Engineer: How does an antibody grip a surface where exposed strands mix acidic, basic and oily side chains with backbone groups that need hydrogen-bond partners? The target is a dinitrogenase iron-molybdenum cofactor biosynthesis domain-containing protein from Arcticibacter.

Target sequence: MIIGIAIQENVLYSRIHRQFGRCPWFAIYDSSSDELTYVKNAEQDSVKDAGLNVASMLIAEGVTKVVAGRFGILTADYLREQRVQMIIPLKDEMTLEGLLENINPARVSKQKL

Starting Fv: VH: QVQLVQSGAEVKKPGSSVKVSCKASGGSFRRLSISWVRQAPGQGLEWMGWILLSNGETNYAQKFQGRVIITADESSNTAYMELNSLKSEDTAVYYCAKSFGKERVQGKISPLFDFRIWGQGTMVTVSS VL: DIVLTQTPLSLPVSLGDQASISCRSSQSVLDSDGNTNLHWYLQKPGQSPKLLIYKASNRFSGVPDRFSGSGSGTDFTLKISRVEAEDLGVYFCSQLSESGPLTFGAGTKLELK

Co-folded model of the target and the binder:
């Protein structure tokens, strides 16, 4: 499963970003390999179609689920047509790390110094 | 979770070559990024190079350019580091390490270099 | 290449002491995305290094909160608020510039008096 996550910063403690198309970064997470790729959002400051262009890019990456605080109407219609699930976190303070732990519980490191 | 297991210690003569293996398990091999780092006895760490297993791209530190070859074999889930023309100053523990993840900016992919997972190290001794 | 200078090279402590380790880079390690790609590792005798702090100030998962990283530009500090026996070993900083090779500091040995 490949999930695209709108985030504020390219770090694990980043909050989930409220706006799907205007976030600074995406995290693309492949749960089958436990691999994370941070992708800088080239559409953050686009005049129009930021959400649609981002959705298209994520779909080309093989993303089937996306996470953000909200989605614009046209972007939501496009994602639905492309069979991409939209997930809105219940907690405003949800972090990228917290979300990844929910997706893959074995991911939590218990490193002892 | 990915684990990295390296080949055993080696004793080599000056002018010879060594090829250290790093076998990955517990994850998809093709999605890994592997770096090689060495540590001479009582000394600090020295980065040698990396390989992106998704596309085979390599990058070598200037000091080792022309002497180091980093390769991978997907059929055995093993990465290799070969160091040629060995000298006594190449006596070190050689580590393979995996970055936590990758970063894409304007289509360019690079490892993050926050090495989370390390192999156990391979001692290579070069003596005459 | 960016040279990382660590001070002190040896830091004798008693258990319960606060410890402070410095890492100075020969030039800024801030990348074009605003990230400071400076990391801290602990290496115990006979073991591989372990990641403690990534991007100057972010504790890696499972790292106790007595560890903190700070700094920007060229001057960075790792602090341990109360040294425990498991904290003994050699601490390394590392950096990656956008175009240069990954480099490491020479290390700081934290040891009992």
């Amino acid at each position: 499963m490949i999930i695209g996550i709108a985030i504020q910063e390219n770090v694990l403690y980043s909050r989930i970003h409220r706006q799907f198309g205007r976030c600074p970064w995406f995290a693309i997470y492949d749960s089958s390999s436990d691999e994370l790729t941070y992708v800088k959002n080239a559409e953050q400051d686009s005049v129009k179609d930021a959400g649609l262009n981002v959705a298209s890019m994520l779909i080309a990456e093989g993303v089937t689920k996306v996470v953000a605080g909200r989605f614009g109407i046209l972007t939501a219609d496009y994602l639905r047509e492309q069979r991409v699930q939209m997930i809105i976190p219940l907690k405003d303070e949800m972090t990228l790390e917290g979300l990844l732990e929910n997706i893959n519980p074995a991911r939590v490191s218990k490193q002892k110094l | 979770q990915v684990q990295l297991v390296q080949s055993g210690a080696e004793v080599k003569k000056p002018g010879s070559s060594v090829k250290v293996s790093c076998k990955a398990s517990g994850g998809s091999f093709r999605r890994l990024s592997i770096s090689w780092v060495r540590q001479a006895p009582g000394q600090g760490l020295e980065w040698m190079g990396w390989i992106l297993l998704s596309n085979g791209e390599t990058n070598y530190a200037q000091k080792f350019q022309g002497r180091v070859i980093i390769t991978a074999d997907e059929s055995s889930n093993t990465a290799y580091m070969e160091l040629n023309s060995l000298k006594s100053e190449d006596t070190a523990v050689y580590y393979c390490a995996k970055s936590f993840g990758k970063e894409r900016v304007q289509g360019k992919i690079s490892p993050l270099f926050d090495f989370r997972i390390w192999g156990q190290g391979t001692m290579v001794t070069v003596s005459s | 290449d960016i040279v990382l200078t660590q001070t002190p090279l040896s830091l004798p402590v008693s258990l319960g002491d606060q410890a402070s380790i410095s890492c100075r880079s020969s030039q800024s390690v801030l990348d074009s995305d605003g990230n400071t790609n400076l990391h801290w590792y602990l290496q115990k005798p006979g073991q591989s290094p372990k990641l403690l702090i990534y991007k100057a100030s972010n504790r890696f998962s499972g790292v106790p909160d007595r560890f903190s990283g700070s700094g920007s530009g060229t001057d960075f500090t790792l602090k341990i608020s109360r040294v425990e026996a498991e904290d003994l070993g050699v601490y390394f900083c590392s950096q990656l510039s956008e175009s240069g090779p990954l480099t490491f500091g020479a290390g700081t040995k934290l040891e009992l008096k």

Analyst: Charge, shape and backbone geometry all have to be matched together. Every structure and binding outcome here is a computational prediction, not a measurement. H: and L: mark the binder's heavy and light chains, target residues have no prefix, and numbering is sequential along each chain.

Engineer: What do H:L52→F and H:R104→I do to the starting design?

Analyst: Predicted affinity decreases. In CDR-H3, isoleucine keeps the backbone hydrogen bonds to Y38 and K40 and lies against T37 and V39, but cannot replace arginine's salt bridge to E61. The L:D33 bridge to K40 also goes. Neither residue at H:52, in CDR-H2, holds a lasting contact, so lost charge pairing is the likelier cause.

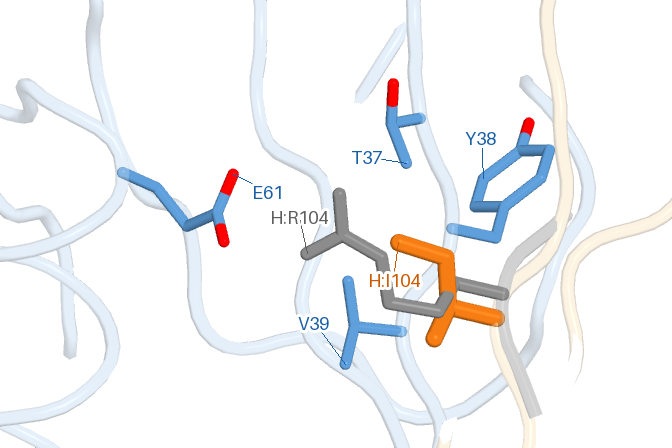
H:R104→I beside T37, Y38, V39 and E61, with the old side chain gray, the new one orange and target residues blue. Each close-up shows one of several predicted models, with close polar atoms joined by dashes; only those that persist from model to model count as bonds in the text.

Engineer: How about L:N35→D with L:K55→H?

Analyst: This candidate scores far below the parent sequence. L:N35 in CDR-L1 hydrogen-bonds to N10, and L:K55 in CDR-L2 to its backbone. The altered binder cannot be placed reliably, so disruption at N10 is only an inference, though aspartate lacks the amide donor and histidine lacks lysine's reach.

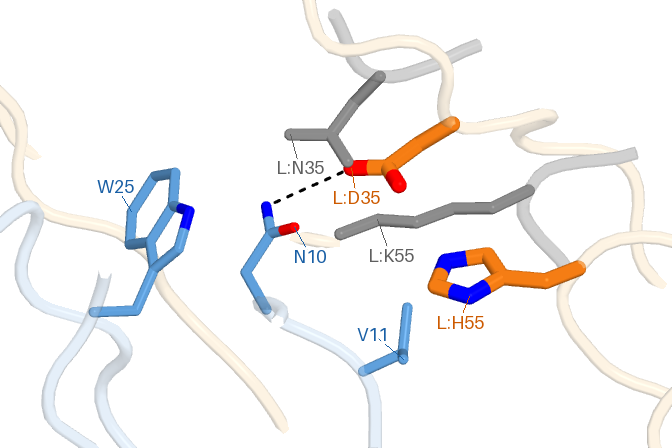
L:N35→D and L:K55→H with N10, V11 and W25.

Engineer: And H:F100→W with H:R104→K?

Analyst: The pair is predicted to be harmful. H:F100, in CDR-H3, nestles against L12, L36 and R107, where tryptophan may be too bulky. Lysine preserves the charge at H:104 but may pair differently with E61. With no trustworthy model of the complex, either could be responsible.

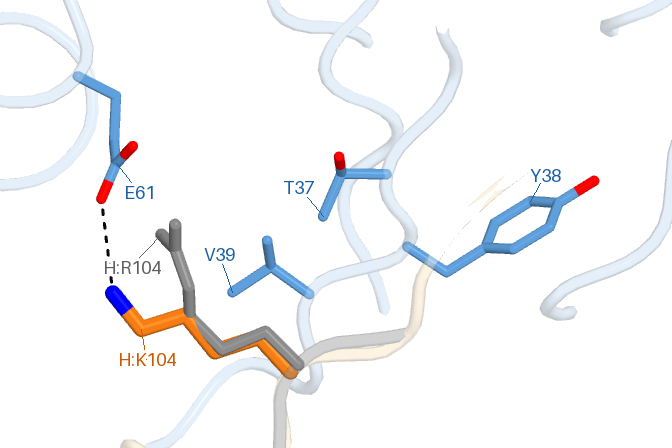
H:R104→K with T37, Y38, V39 and E61.

Engineer: What follows from L:D33→Y and L:S61→K?

Analyst: They are predicted to be harmless, with no real gain, so the parent sequence stays. Tyrosine in CDR-L1 keeps contact with W25 but gives up the K40 salt bridge, suggesting that bridge is dispensable. In CDR-L2, serine only grazes E97 and Q111, and lysine only grazes R107 and S109.

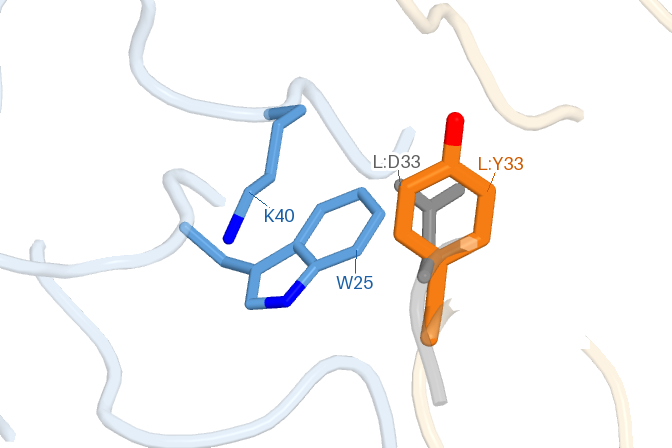
L:D33→Y next to W25 and K40.

Engineer: What about H:S28→T and H:V105→I?

Analyst: Predicted affinity increases, and both changes enter the parent sequence. In CDR-H1, serine merely brushes S33, whereas threonine hydrogen-bonds to S32. Isoleucine in CDR-H3 meets W25 and K40 as valine does, perhaps filling the space better. Salt bridges also appear from H:K102 to E35 and H:R116 to D34. The credit cannot be divided.

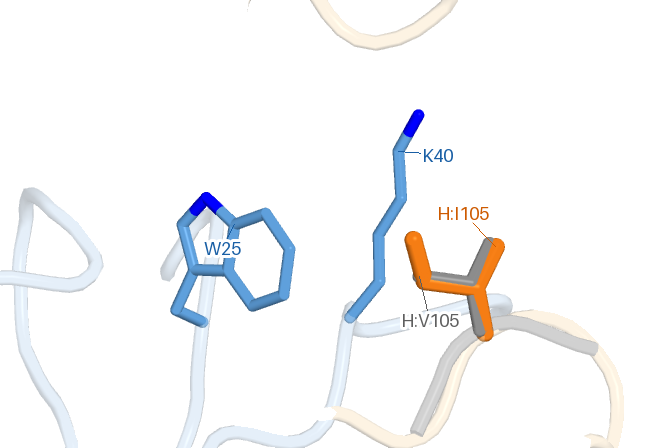
H:V105→I against W25 and K40.

Engineer: How do H:L32→G and H:F100→L fare?

Analyst: They score far below the parent sequence. Glycine removes the CDR-H1 side chain resting against E35 and may loosen the loop, while leucine lacks the flat ring that meets L12, L36 and R107. Both explanations are tentative, since the binding arrangement is uncertain.

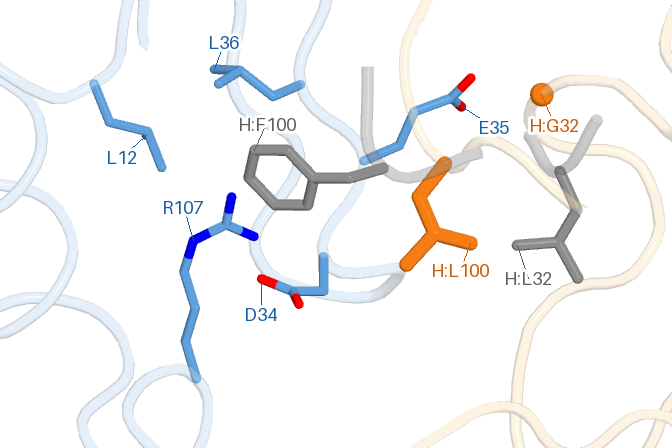
H:F100→L and H:L32→G with L12, D34, E35, L36 and R107.

Engineer: Suppose we take H:T28→H and H:K98→Q.

Analyst: Predicted affinity decreases sharply. Histidine loses the hydrogen bond to S32, and neutral glutamine in CDR-H3 loses the salt bridge to E35. The H:R31 bridge to D30 disappears too. This acidic stretch appears to need positive partners, although histidine may share the blame.

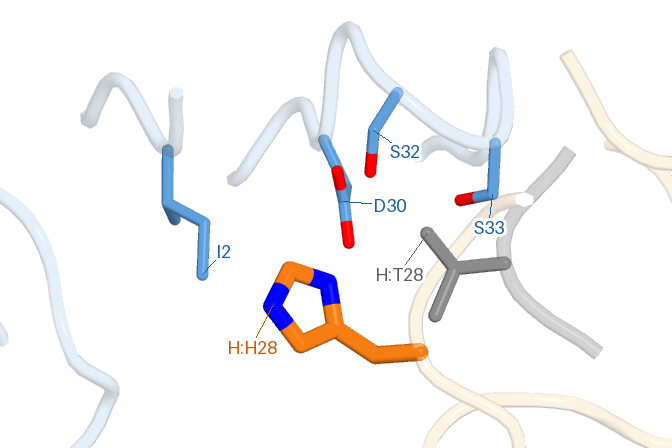
H:T28→H near I2, D30, S32 and S33.

Engineer: What happens with H:L32→S and L:D31→H?

Analyst: The candidate scores above the parent sequence and replaces it. Serine only skims S33 and E35, and neither residue at L:31, in CDR-L1, engages the target persistently. The gains are nearby: H:T28 pairs its backbone with S32, while H:R30 forms a salt bridge to D30 and a hydrogen bond to S32. A small polar residue at H:32 may let CDR-H1 settle closer, but its effect is not isolated.

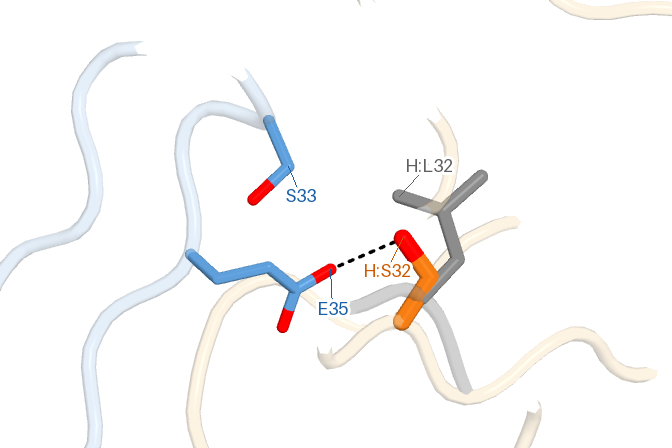
H:L32→S beside S33 and E35.

Engineer: And H:R31→Y together with H:I105→W?

Analyst: That is predicted to be very harmful. In this parent sequence, H:R31 of CDR-H1 touches D30 and forms a salt bridge with E61. Tyrosine instead lies among L12, Y29, D34, L36 and L100 as the binder shifts, and H:T28 loses S32. Tryptophan keeps K40 but loses W25. The new hydrophobic contacts apparently do not repay what is displaced.

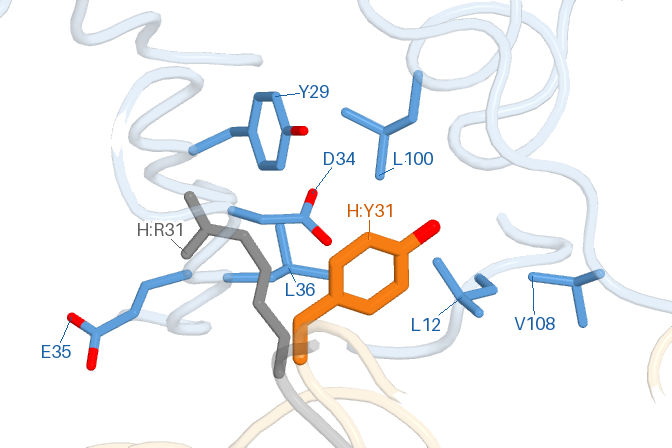
H:R31→Y with L12, Y29, D34, E35, L36, L100 and V108, the old binder overlaid on the new pose.

Engineer: What is the result of H:F100→Y and H:L112→V?

Analyst: Predicted affinity decreases greatly. H:F100 now contacts D34 as well and pairs its backbone with L36, while H:L112, also in CDR-H3, leans on Y38. An added hydroxyl may not fit, and valine may fall short of Y38, but no dependable structure emerges to show either.

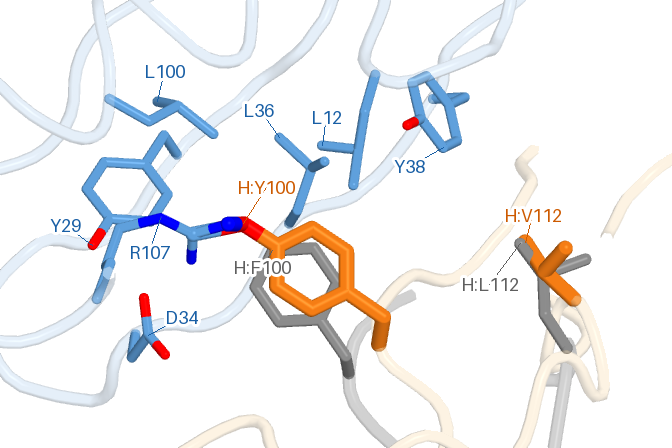
H:F100→Y and H:L112→V with L12, Y29, D34, L36, Y38, L100 and R107.

Engineer: How does H:R30→N with H:S99→L compare?

Analyst: It scores below the parent sequence. Asparagine in CDR-H1 gives up the D30 salt bridge and the hydrogen bonds to S32 and S33, and H:T28 also lets go of S32. Leucine in CDR-H3 is as marginal to E35 as serine is, which points toward the missing arginine.

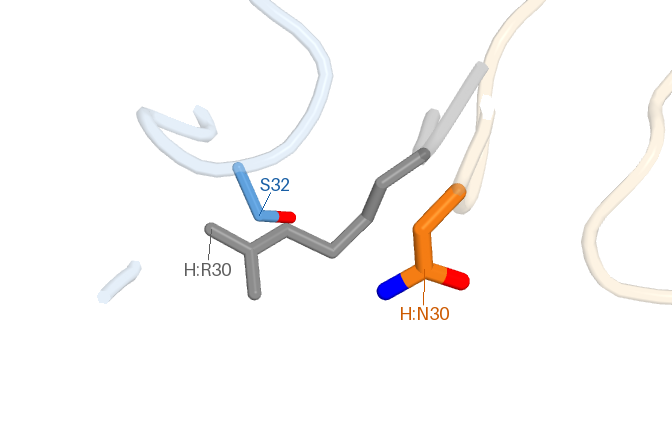
H:R30→N near S32, with the old binder superimposed on the new pose.

Engineer: What about H:F29→T and H:R31→K?

Analyst: Predicted affinity decreases. Lysine lies along S33, D34 and E35 without the E61 bridge, the binder moves, and H:T28 trades S32 for D34. Positive charge alone may be insufficient here. However, H:F29, which hardly reaches S33, could be supporting the shape of CDR-H1, a job threonine may do poorly.

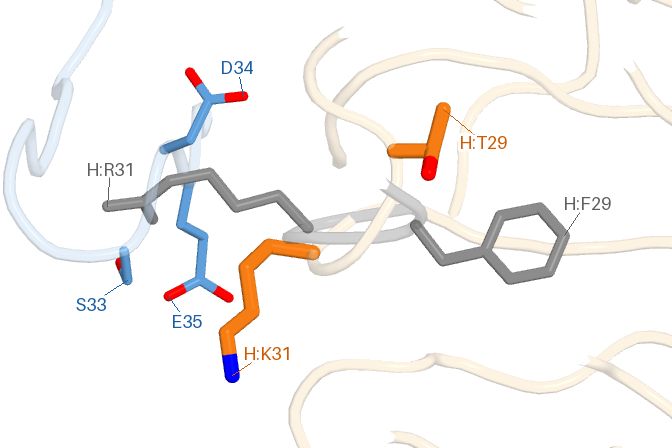
H:R31→K and H:F29→T with S33, D34 and E35, the old binder overlaid on the new pose.

Engineer: And H:K98→L with H:S99→H?

Analyst: These are predicted to be strongly harmful. H:K98 bridges to E35 and hydrogen-bonds to the backbone of S33 and D34, none of which a leucine side chain can do. H:S99 has little contact to lose. The new placement is unreliable, but the outcome agrees with the glutamine candidate in suggesting that the lysine matters.

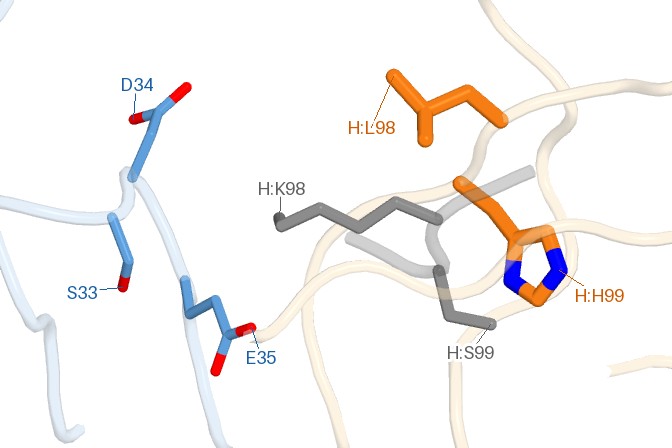
H:K98→L and H:S99→H near S33, D34 and E35.

Engineer: What do H:P111→I and H:R116→G give?

Analyst: They are predicted to be helpful, and both CDR-H3 changes are kept. Glycine gives up arginine's salt bridge to D34, but also removes a positive charge close to R107, and that relief may outweigh the loss. Neither residue at H:111 has a sustained contact, so any contribution there is probably through loop shape.

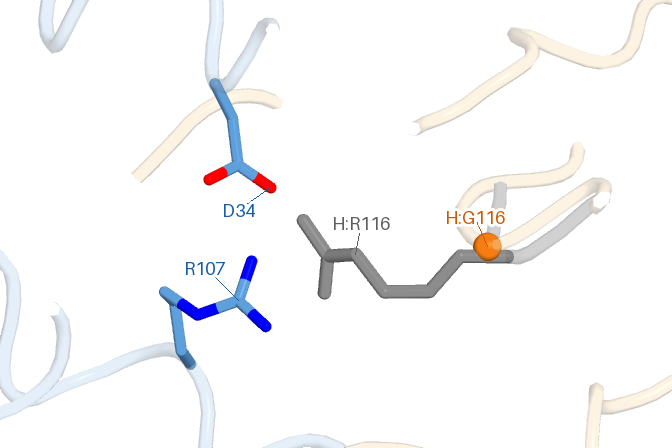
H:R116→G with D34 and R107.

Engineer: Which design comes out best overall?

Analyst: That candidate, which scores far above the start and has a confidently modelled interface. It carries H:S28→T, H:L32→S, H:V105→I, H:P111→I, H:R116→G and L:D31→H.

Final Fv: VH: QVQLVQSGAEVKKPGSSVKVSCKASGGTFRRSSISWVRQAPGQGLEWMGWILLSNGETNYAQKFQGRVIITADESSNTAYMELNSLKSEDTAVYYCAKSFGKERIQGKISILFDFGIWGQGTMVTVSS VL: DIVLTQTPLSLPVSLGDQASISCRSSQSVLHSDGNTNLHWYLQKPGQSPKLLIYKASNRFSGVPDRFSGSGSGTDFTLKISRVEAEDLGVYFCSQLSESGPLTFGAGTKLELK

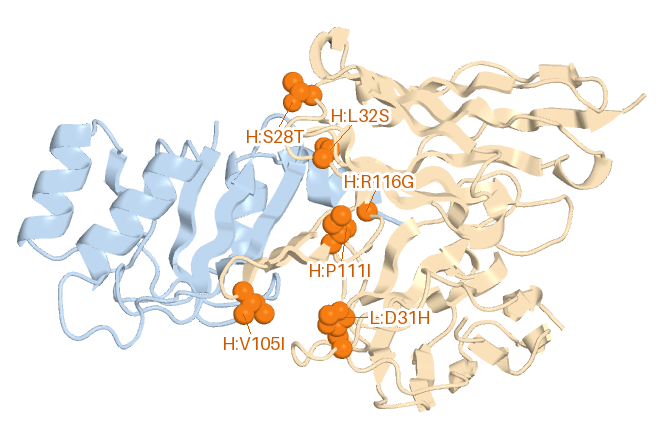
The whole final complex, with the target pale blue, the binder pale orange and side chains that differ from the start as orange spheres.

Engineer: So what does this target want from a binder?

Analyst: The predictions favor a CDR-H3 that pairs its backbone with the strand at L36, Y38 and K40, with positive side chains facing the surrounding acids: H:K98 and H:K102 at E35, H:R30 and H:R31 at D30, and H:R31 and H:R104 at E61. They favor phenylalanine at H:100 against L12, L36 and R107, and a branched aliphatic residue at H:105 against W25 and K40. Small hydroxyl-bearing residues suit H:28 and H:32, which hydrogen-bond to S32 and E35 in the final model. The light chain adds the L:K55 bond to N10's backbone and hydrophobic contacts with L12 and L113.

Because the changes come in pairs, each preference remains an inference. The predictions argue against neutralizing H:R30, H:R31, H:K98 or H:R104, assuming lysine can stand in for arginine, replacing H:F100, disturbing the partners of N10, or leaving a positive charge at H:116 beside R107.